# Recognizing a mixed surface on a DUF3558 domain

A protein surface that mixes hydrocarbon with charge poses two chemical problems at once. A binder must cover the nonpolar patches closely, yet compensate any polar group that it deprives of water. The site studied here, on a DUF3558 domain-containing protein from the Terrabacteria group, was of this kind: its strands carried aromatic, aliphatic and small polar side chains, and its loops and helices presented both acids and bases.

Target sequence: MGPRTELTKAFTGMRKDNDVSGLRMLFPVLALIGTCSLAGCSTSGLAAEDEPYLFDTSDPSFHLATPCEDITEERLEELGLTHLDEGGEIYRKQGLESCAFWTEDGAAIVVNAAAYKIARVAESRVPLPYEPSSEKQPALAFSPEGNEACVIGAETQRGTVEVNYSSSNSYEVEPVDECPQAEKYFDLLIGEKLSEYRSH

Starting minibinder, 73 residues: MEIYVVADAEEEVARAAVEKFREKGLSARLVDEDEPLDEVPDKNYVINWVLVRVGGKNHLVMVLVDLSDRRRR

Backbone model:
């Protein structure tokens, strides 16, 4: 039997690209689809090509991470951060949460959570040669296109959370040189909640 | 890829942000803060922010990056 195409029922492959064992694969696939559709069971509402890139925000068990709401005014005061605007408003849309702050020396910090997997978020960004610490993995450092900032992003089960850091003289520095500060503020603002976002 | 610069601040700041992207060869345009909800599919965009210097001061401007053309393929 040569290829292990799917003897092991590596049901992930679904998974199945190889098809080669169309025998038992057909049963599980048919039963799964039919059962969930007719019985009202929850299944992914995403097309298969979207599943590696998106979270299904229509799934009632999915809850976007809320780093902006979880950062308290007391914490901001401890860190010397002020809101971008007087209201301290959190920007929210379906599958997105964003807030921004100034440091005392004029750097800008943005905190985001998005219902995309980190690979989708990175599609609009340029990878940087900076490795976030192992405790954050899966995580990446990247720079938004057209922008002189470093973003540290970490994937969770509640979406991808990230911190964007731009020093007040960002026009004069390389984006990768801003990554230590981006990671520092990631740890200070998100770090205590990261394991919670990753556990459901 | 299209970049939508959200024009909730002074027009001069928002236009400076658009010009910053266009100078780097990126497609960008202004949108009204209310209009991005009507023009960009919710699941096909990413929020970014750009720091723009105008009149000797730094401004932080929100942008939306529309990835829907990448999803069609």
């Amino acid at each position: 039997m040569g290829p292990r195409t799917e003897l092991t029922k590596a049901f992930t492959g679904m998974r199945k690209d190889n098809d080669v064992s169309g025998l038992r694969m057909l049963f599980p696939v048919l039963a799964l689809i039919g059962t969930c559709s007719l019985a009202g069971c929850s299944t992914s509402g995403l097309a298969a090509e979207d599943e590696p890139y998106l979270f299904d925000t229509s799934d009632p068990s999915f809850h976007l991470a809320t780093p902006c709401e979880d950062i308290t005014e007391e914490r901001l005061e401890e860190l010397g951060l002020t809101h971008l605007d007087e209201g301290g408003e959190i920007y929210r849309k379906q599958g997105l949460e964003s807030c921004a702050f100034w440091t005392e020396d004029g750097a800008a910090i943005v905190v985001n959570a998005a219902a995309y997997k980190i690979a989708r978020v990175a599609e609009s960004r340029v990878p940087l040669p900076y490795e976030p610490s192992s405790e954050k993995q899966p995580a990446l450092a990247f720079s938004p296109e057209g922008n002189e900032a470093c973003v540290i992003g970490a994937e969770t089960q509640r979406g991808t959370v990230e911190v964007n850091y731009s020093s007040s003289n960002s026009y004069e520095v390389e984006p990768v040189d801003e990554c230590p500060q981006a990671e520092k503020y990631f740890d200070l603002l998100i770090g205590e909640k990261l394991s919670e976002y990753r556990s459901h | 890829m299209e970049i939508y610069v959200v024009a909730d601040a002074e027009e001069e700041v928002a236009r400076a942000a658009v010009e910053k992207f266009r100078e780097k060869g990126l497609s960008a345009r202004l949108v009204d803060e209310d209009e991005p909800l009507d023009e960009v599919p919710d699941k096909n965009y990413v929020i970014n922010w750009v720091l723009v210097r105008v009149g000797g001061k730094n401004h932080l401007v929100m942008v939306l990056v529309d990835l829907s053309d990448r999803r069609r393929r």

All structures and effects were computed, by comparing predicted interfaces, and none was measured. Each variant made two changes in the binder and was compared with the baseline, the best design up to that point.

## The third strand and its surroundings

L26I/Y45A was predicted to be neutral. In a binder loop, isoleucine lay against the target's E145 as leucine had. On the third strand, alanine gave up tyrosine's packing on target L96 and its backbone hydrogen bond to Y116. The binder shifted and found contacts with target K93 and S166, which may have compensated.

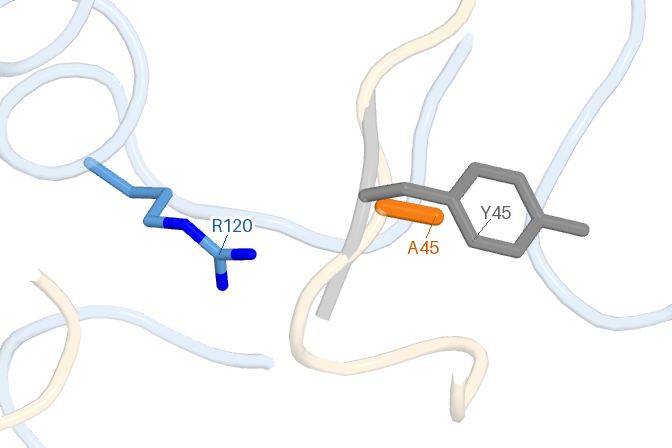
Y45A near target R120, with the old binder superposed on the new pose; close-ups show old side chains in gray, new ones in orange and target residues in blue. Here and below, any dashes link polar atoms that lie close in one sampled model; the text counts only contacts that most of the models share.

Y45F/W49S ranked lower. The binder's W49, also on the third strand, had packed against target L84 and V110 and hydrogen-bonded to S98. Serine bonded to target N164 instead but covered neither nonpolar side chain, while F45 made only glancing contact in a shifted pose. Since position 45 had tolerated alanine, losing the indole ring was the likelier cause.

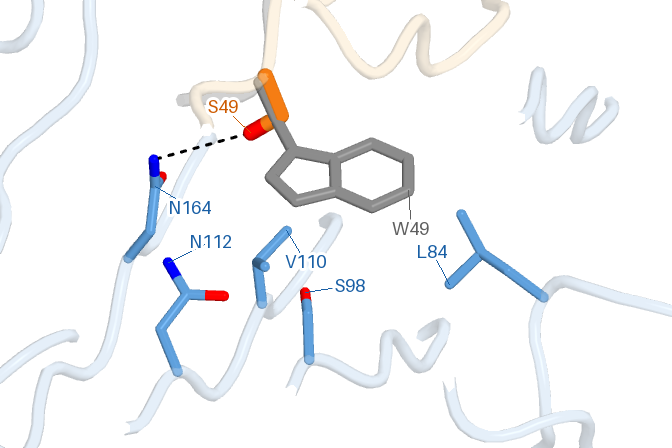
W49S among target L84, S98, V110, N112 and N164.

F21V/R71K left predicted affinity about the same. Valine in the binder's first helix scarcely reached target G146, where phenylalanine had rested. In the terminal loop, lysine lost arginine's salt bridge to target D50 but also escaped the like charge of R120, possibly an even trade. The pose shifted here too.

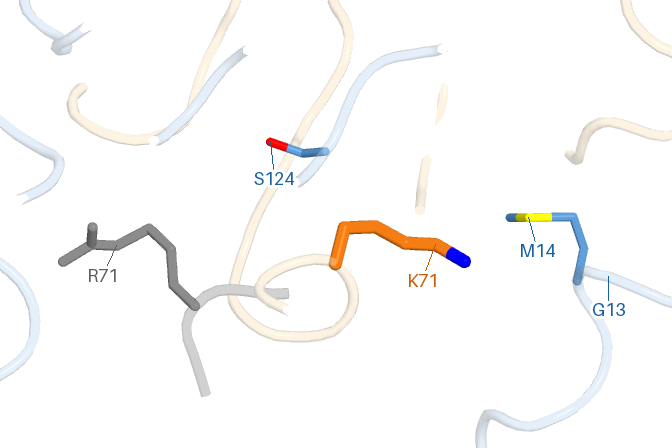
R71K with target G13, M14 and S124, the old binder superposed on the new pose.

L60I/L67Y ranked level with the baseline. On the binder's fourth strand, isoleucine preserved leucine's packing against target L84, W102 and A108, suggesting that this nonpolar patch accepted either branching pattern. The loop tyrosine stayed on target S124 and exchanged R120 for R125 and E145.

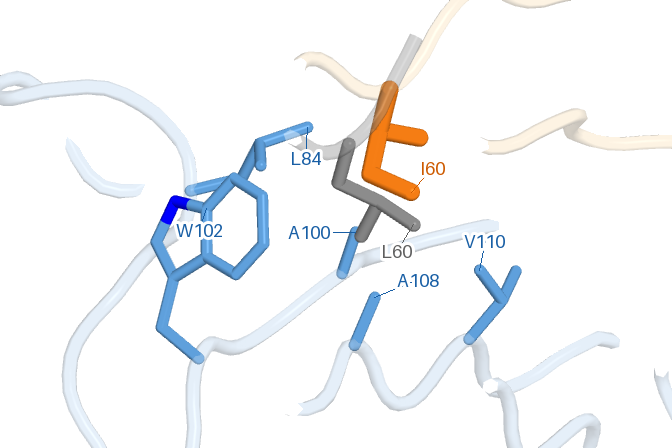
L60I beside target L84, A100, W102, A108 and V110.

K43E/N44D was neutral in the prediction. Reversing the charge in this binder loop removed the salt bridge to target D50. As the pose adjusted, E43 packed on target L54 and formed a backbone hydrogen bond to R120, while position 44 stayed marginal. The original ion pair appeared replaceable.

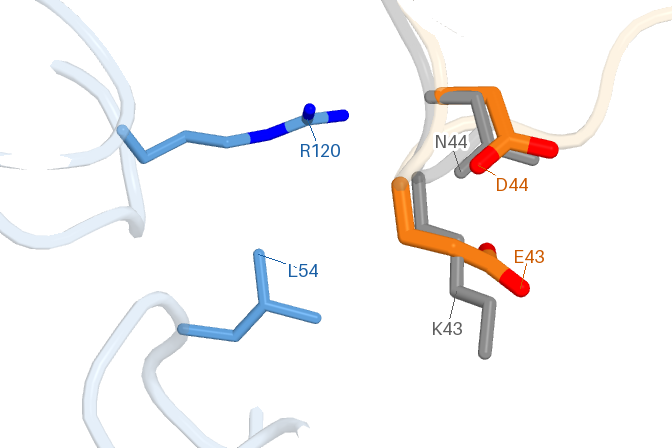
K43E/N44D near target L54 and R120, the old binder superposed on the new pose.

N48D/L67I came out ahead in the prediction and became the baseline. Aspartate on the third strand kept asparagine's packing on target P144 and added a salt bridge to R125. I67 touched target R120 and S124 just as leucine had, and binder L51 gained contact with S166. The new charge pair was the most plausible explanation, although it was not tested alone.

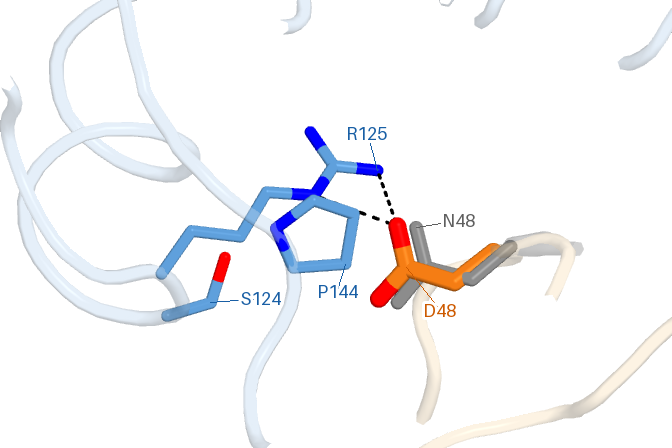
N48D beside target S124, R125 and P144.

L37W/V50T outperformed that baseline in silico and was carried forward. L37, in the binder's second helix, had by then no persistent target contact, whereas the larger tryptophan reached target K93 and L96. On the third strand, threonine retained valine's shape but offered a hydroxyl, turning packing against target N147 into a hydrogen bond. Either change, or both, could have helped.

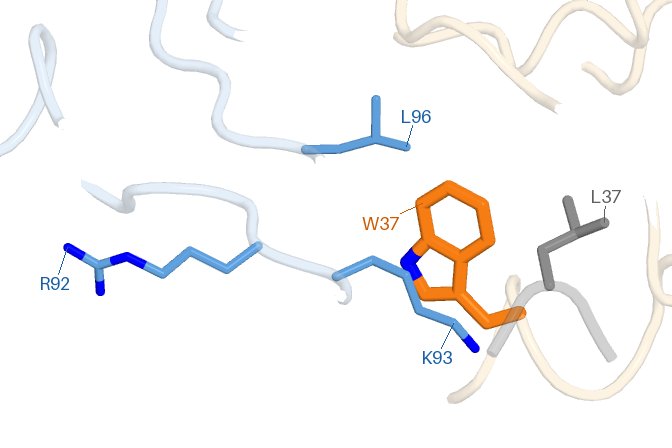
L37W with target R92, K93 and L96, the old binder superposed on the new pose.

## The paired strands and the first helix

With W49L/L60Y, predicted affinity was far lower. Leucine retained contact with target V110 but lost tryptophan's contacts with L84, A100 and S98. Y60 also left target L84, reaching L7 and hydrogen-bonding to the backbone of S166 and S167 as the binder shifted. These new bonds apparently could not make up for the disrupted packing.

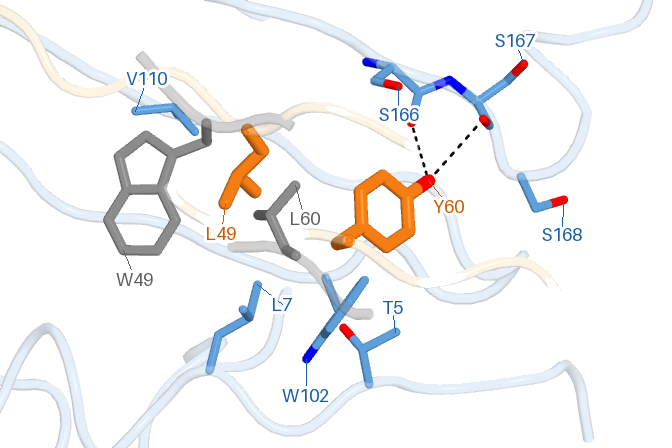
L60Y/W49L among target T5, L7, W102, V110, S166, S167 and S168.

K20Q/L26H came out behind in the prediction. K20, on the binder's first helix, had formed a salt bridge with target E148 and a hydrogen bond with N147. Uncharged glutamine made neither, and binder T50 also lost its bond to N147. Because H26 still lay against target E145, the thinning of this polar network was the more evident explanation.

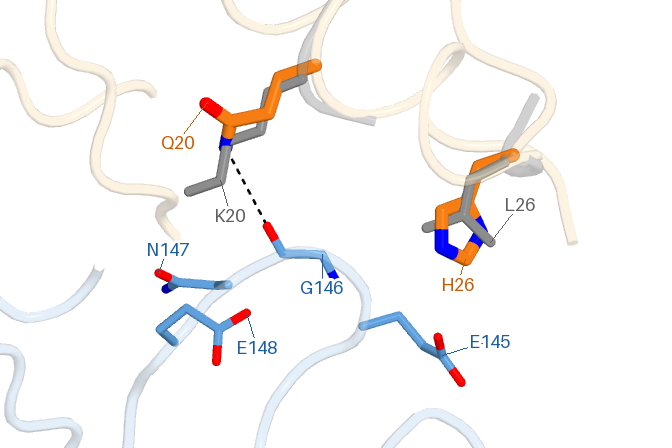
K20Q/L26H near target E145, G146, N147 and E148.

W49I/S68N ranked far lower. No reliable pose emerged, so the new contacts could not be assessed. The binder's loop residue S68 had only brushed target R120, whereas W49 had engaged L84, A100, V110 and S98. Suspicion therefore fell on isoleucine, which has neither the indole's breadth nor its hydrogen-bond donor.

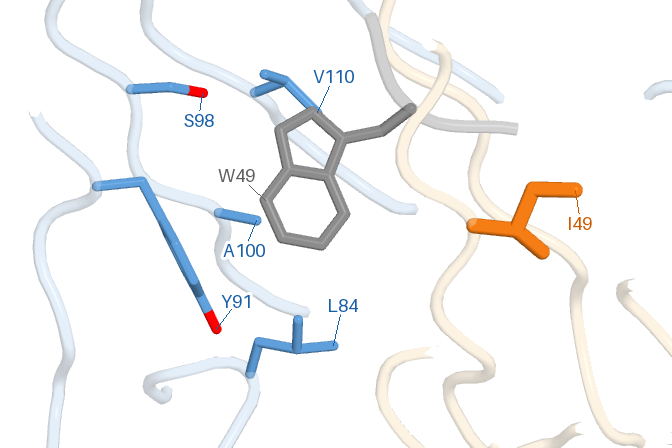
W49I superposed on the earlier pose, with target L84, Y91, S98, A100 and V110.

F21I/L51S was predicted to be strongly deleterious. I21 no longer rested on target G146. On the third strand, serine gave up leucine's packing on target W102 and made a backbone hydrogen bond to Y171; the pose shifted, and binder T50 lost its bond to N147. The earlier tolerance of valine at 21 pointed toward L51S, perhaps because serine left the strand too little nonpolar bulk.

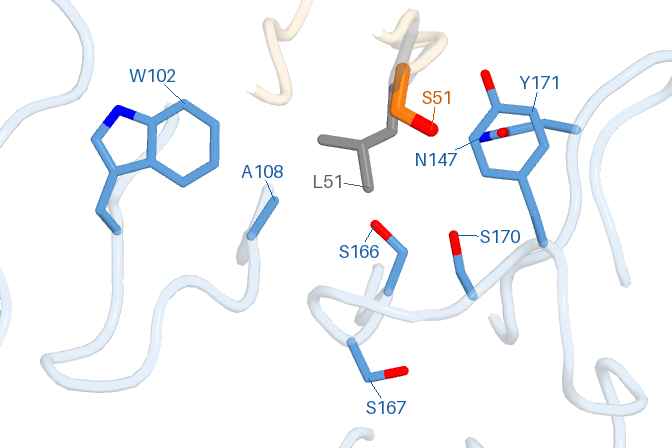
L51S among target W102, A108, N147, S166, S167, S170 and Y171.

F21Y/R71Q made no clear difference to the prediction. Tyrosine kept the ring against target G146 and added a hydrogen bond to N147, but binder K20 lost its own bond to that residue, so one partner seemingly replaced another. Q71 drew back from target E123 as binder R72 took up the contact.

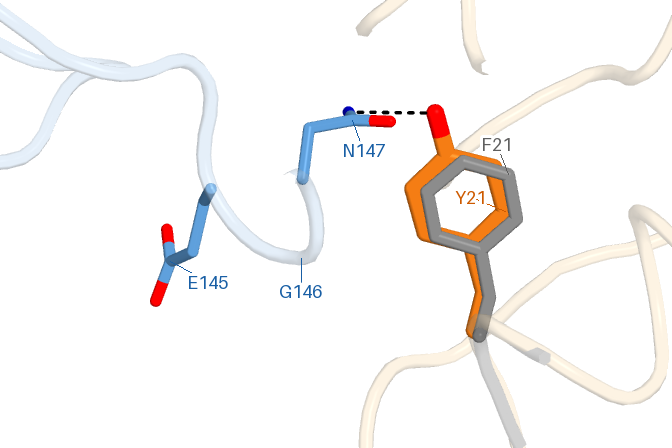
F21Y beside target E145, G146 and N147.

K24H/H59R also tied with the baseline in silico. Histidine in the first helix still packed on target G146 but lacked lysine's salt bridge to E148. Position 59, on the fourth strand, only grazed target W102 with either side chain. The ion pair at 24 seemed dispensable while binder K20 remained.

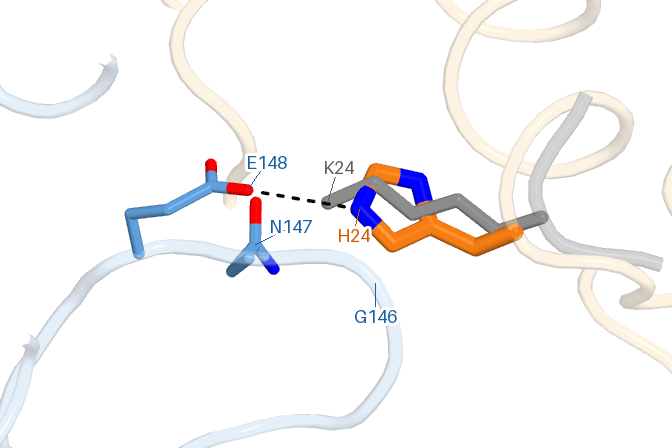
K24H beside target G146, N147 and E148.

## The flanking contacts and the central strands

Y45I/R70L ranked higher and became the baseline. Isoleucine lost the backbone hydrogen bond to target Y116 and made no lasting contact of its own, while leucine in the terminal loop packed on target S124 where arginine had touched E123. Elsewhere, binder E33 met target Y91 and binder K43 regained its salt bridge to D50, although other contacts disappeared. The local contacts did not clearly explain the gain.

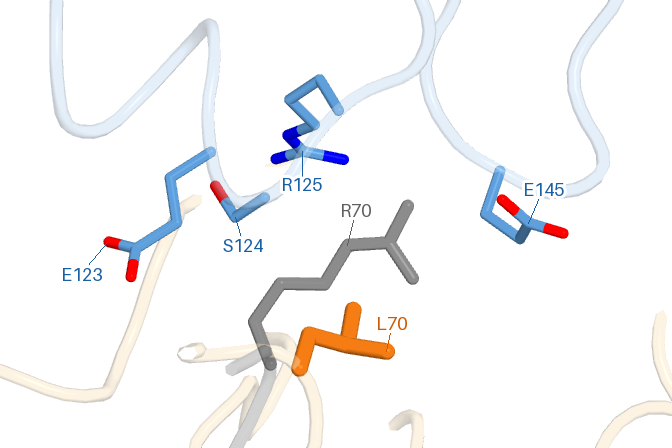
R70L near target E123, S124, R125 and E145.

W37R/W49Y underperformed by a wide margin in silico. The binder's W37 had packed on target K93 and L96 and hydrogen-bonded to Y91; arginine lost all this and brought a like charge near K93. Tyrosine at 49 preserved the contacts with target S98 and V110 but missed L84, and binder L60 lost touch with W102. Repulsion and poorer packing may both have contributed.

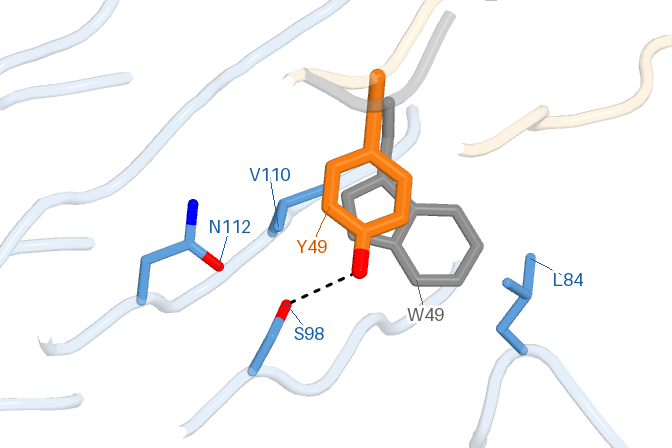
W49Y among target L84, S98, V110 and N112.

K20R/L60M was predicted to be neutral. Binder K20 now barely reached the target, and arginine restored the salt bridge to E148 and packed on Y171. Flexible methionine covered target L84, W102 and A108 as leucine had. Binder L51 lost contact with target W102 without a net penalty, so that contact alone probably did not explain the result with serine at 51.

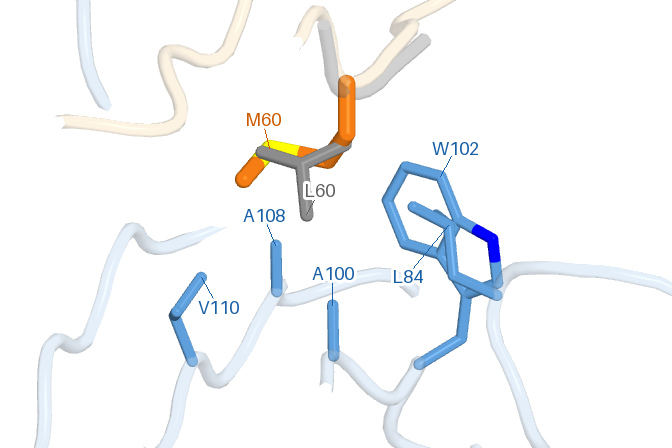
L60M beside target L84, A100, W102, A108 and V110.

K20L/K24L lowered predicted affinity. L20 hardly met the target, and L24 kept the packing on target G146 but lost both the hydrogen bond to its backbone and the salt bridge to E148. With both lysines gone, the first helix had lost the charges facing that glutamate, a likely cost, though contacts around binder K43 also rearranged.

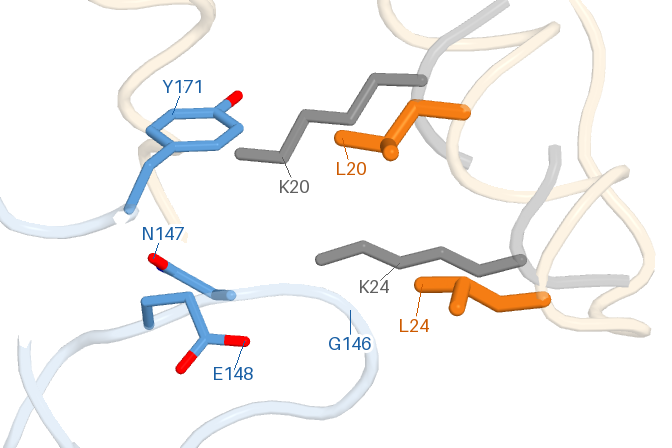
K24L/K20L near target G146, N147, E148 and Y171.

W49Q/R73V ranked lower. Glutamine touched target V110 but reproduced neither the packing on L84 nor the hydrogen bond to S98, and binder L60 again lost W102. The binder's terminal position 73 had little target contact before or after, so replacing the tryptophan was the probable cause.

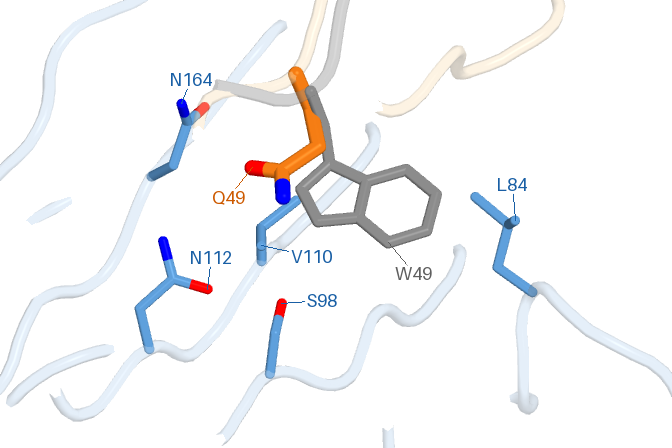
W49Q among target L84, S98, V110, N112 and N164.

## The complete interface

The best design combined L37W, Y45I, N48D, V50T, L67I and R70L. It ranked far higher than the starting binder, with a confidently predicted interface.

Final sequence: MEIYVVADAEEEVARAAVEKFREKGLSARLVDEDEPWDEVPDKNIVIDWTLVRVGGKNHLVMVLVDISDLRRR

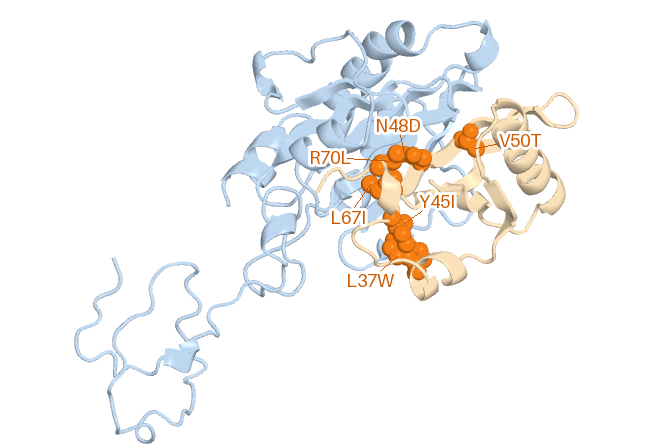
The final complex, with the target in pale blue, the binder in pale orange and side chains that differ from the start as orange spheres.

The predictions favored, above all, tryptophan at binder position 49, covering target L84 and V110 while hydrogen-bonding to S98. Every variant that replaced it fell behind, although each carried a second change. Nearby, they favored a medium-sized nonpolar side chain at 60 (leucine, isoleucine or methionine) against target L84, W102 and A108, and retention of leucine at 51. Tryptophan at 37 extended the packing to target K93 and L96.

Around this core, the favored polar groups matched specific partners: aspartate at binder position 48 for target R125, threonine at 50 for N147, and lysine or arginine at 20 facing E148, with lysine also retained at 24. Aliphatic residues at 67 and 70 lay against target R120 and S124, while positions 45 and 71 tolerated varied side chains. The predictions argued against shrinking the core side chains, putting tyrosine at 60, placing a positive charge beside target K93, or stripping the first helix of the charges facing E148.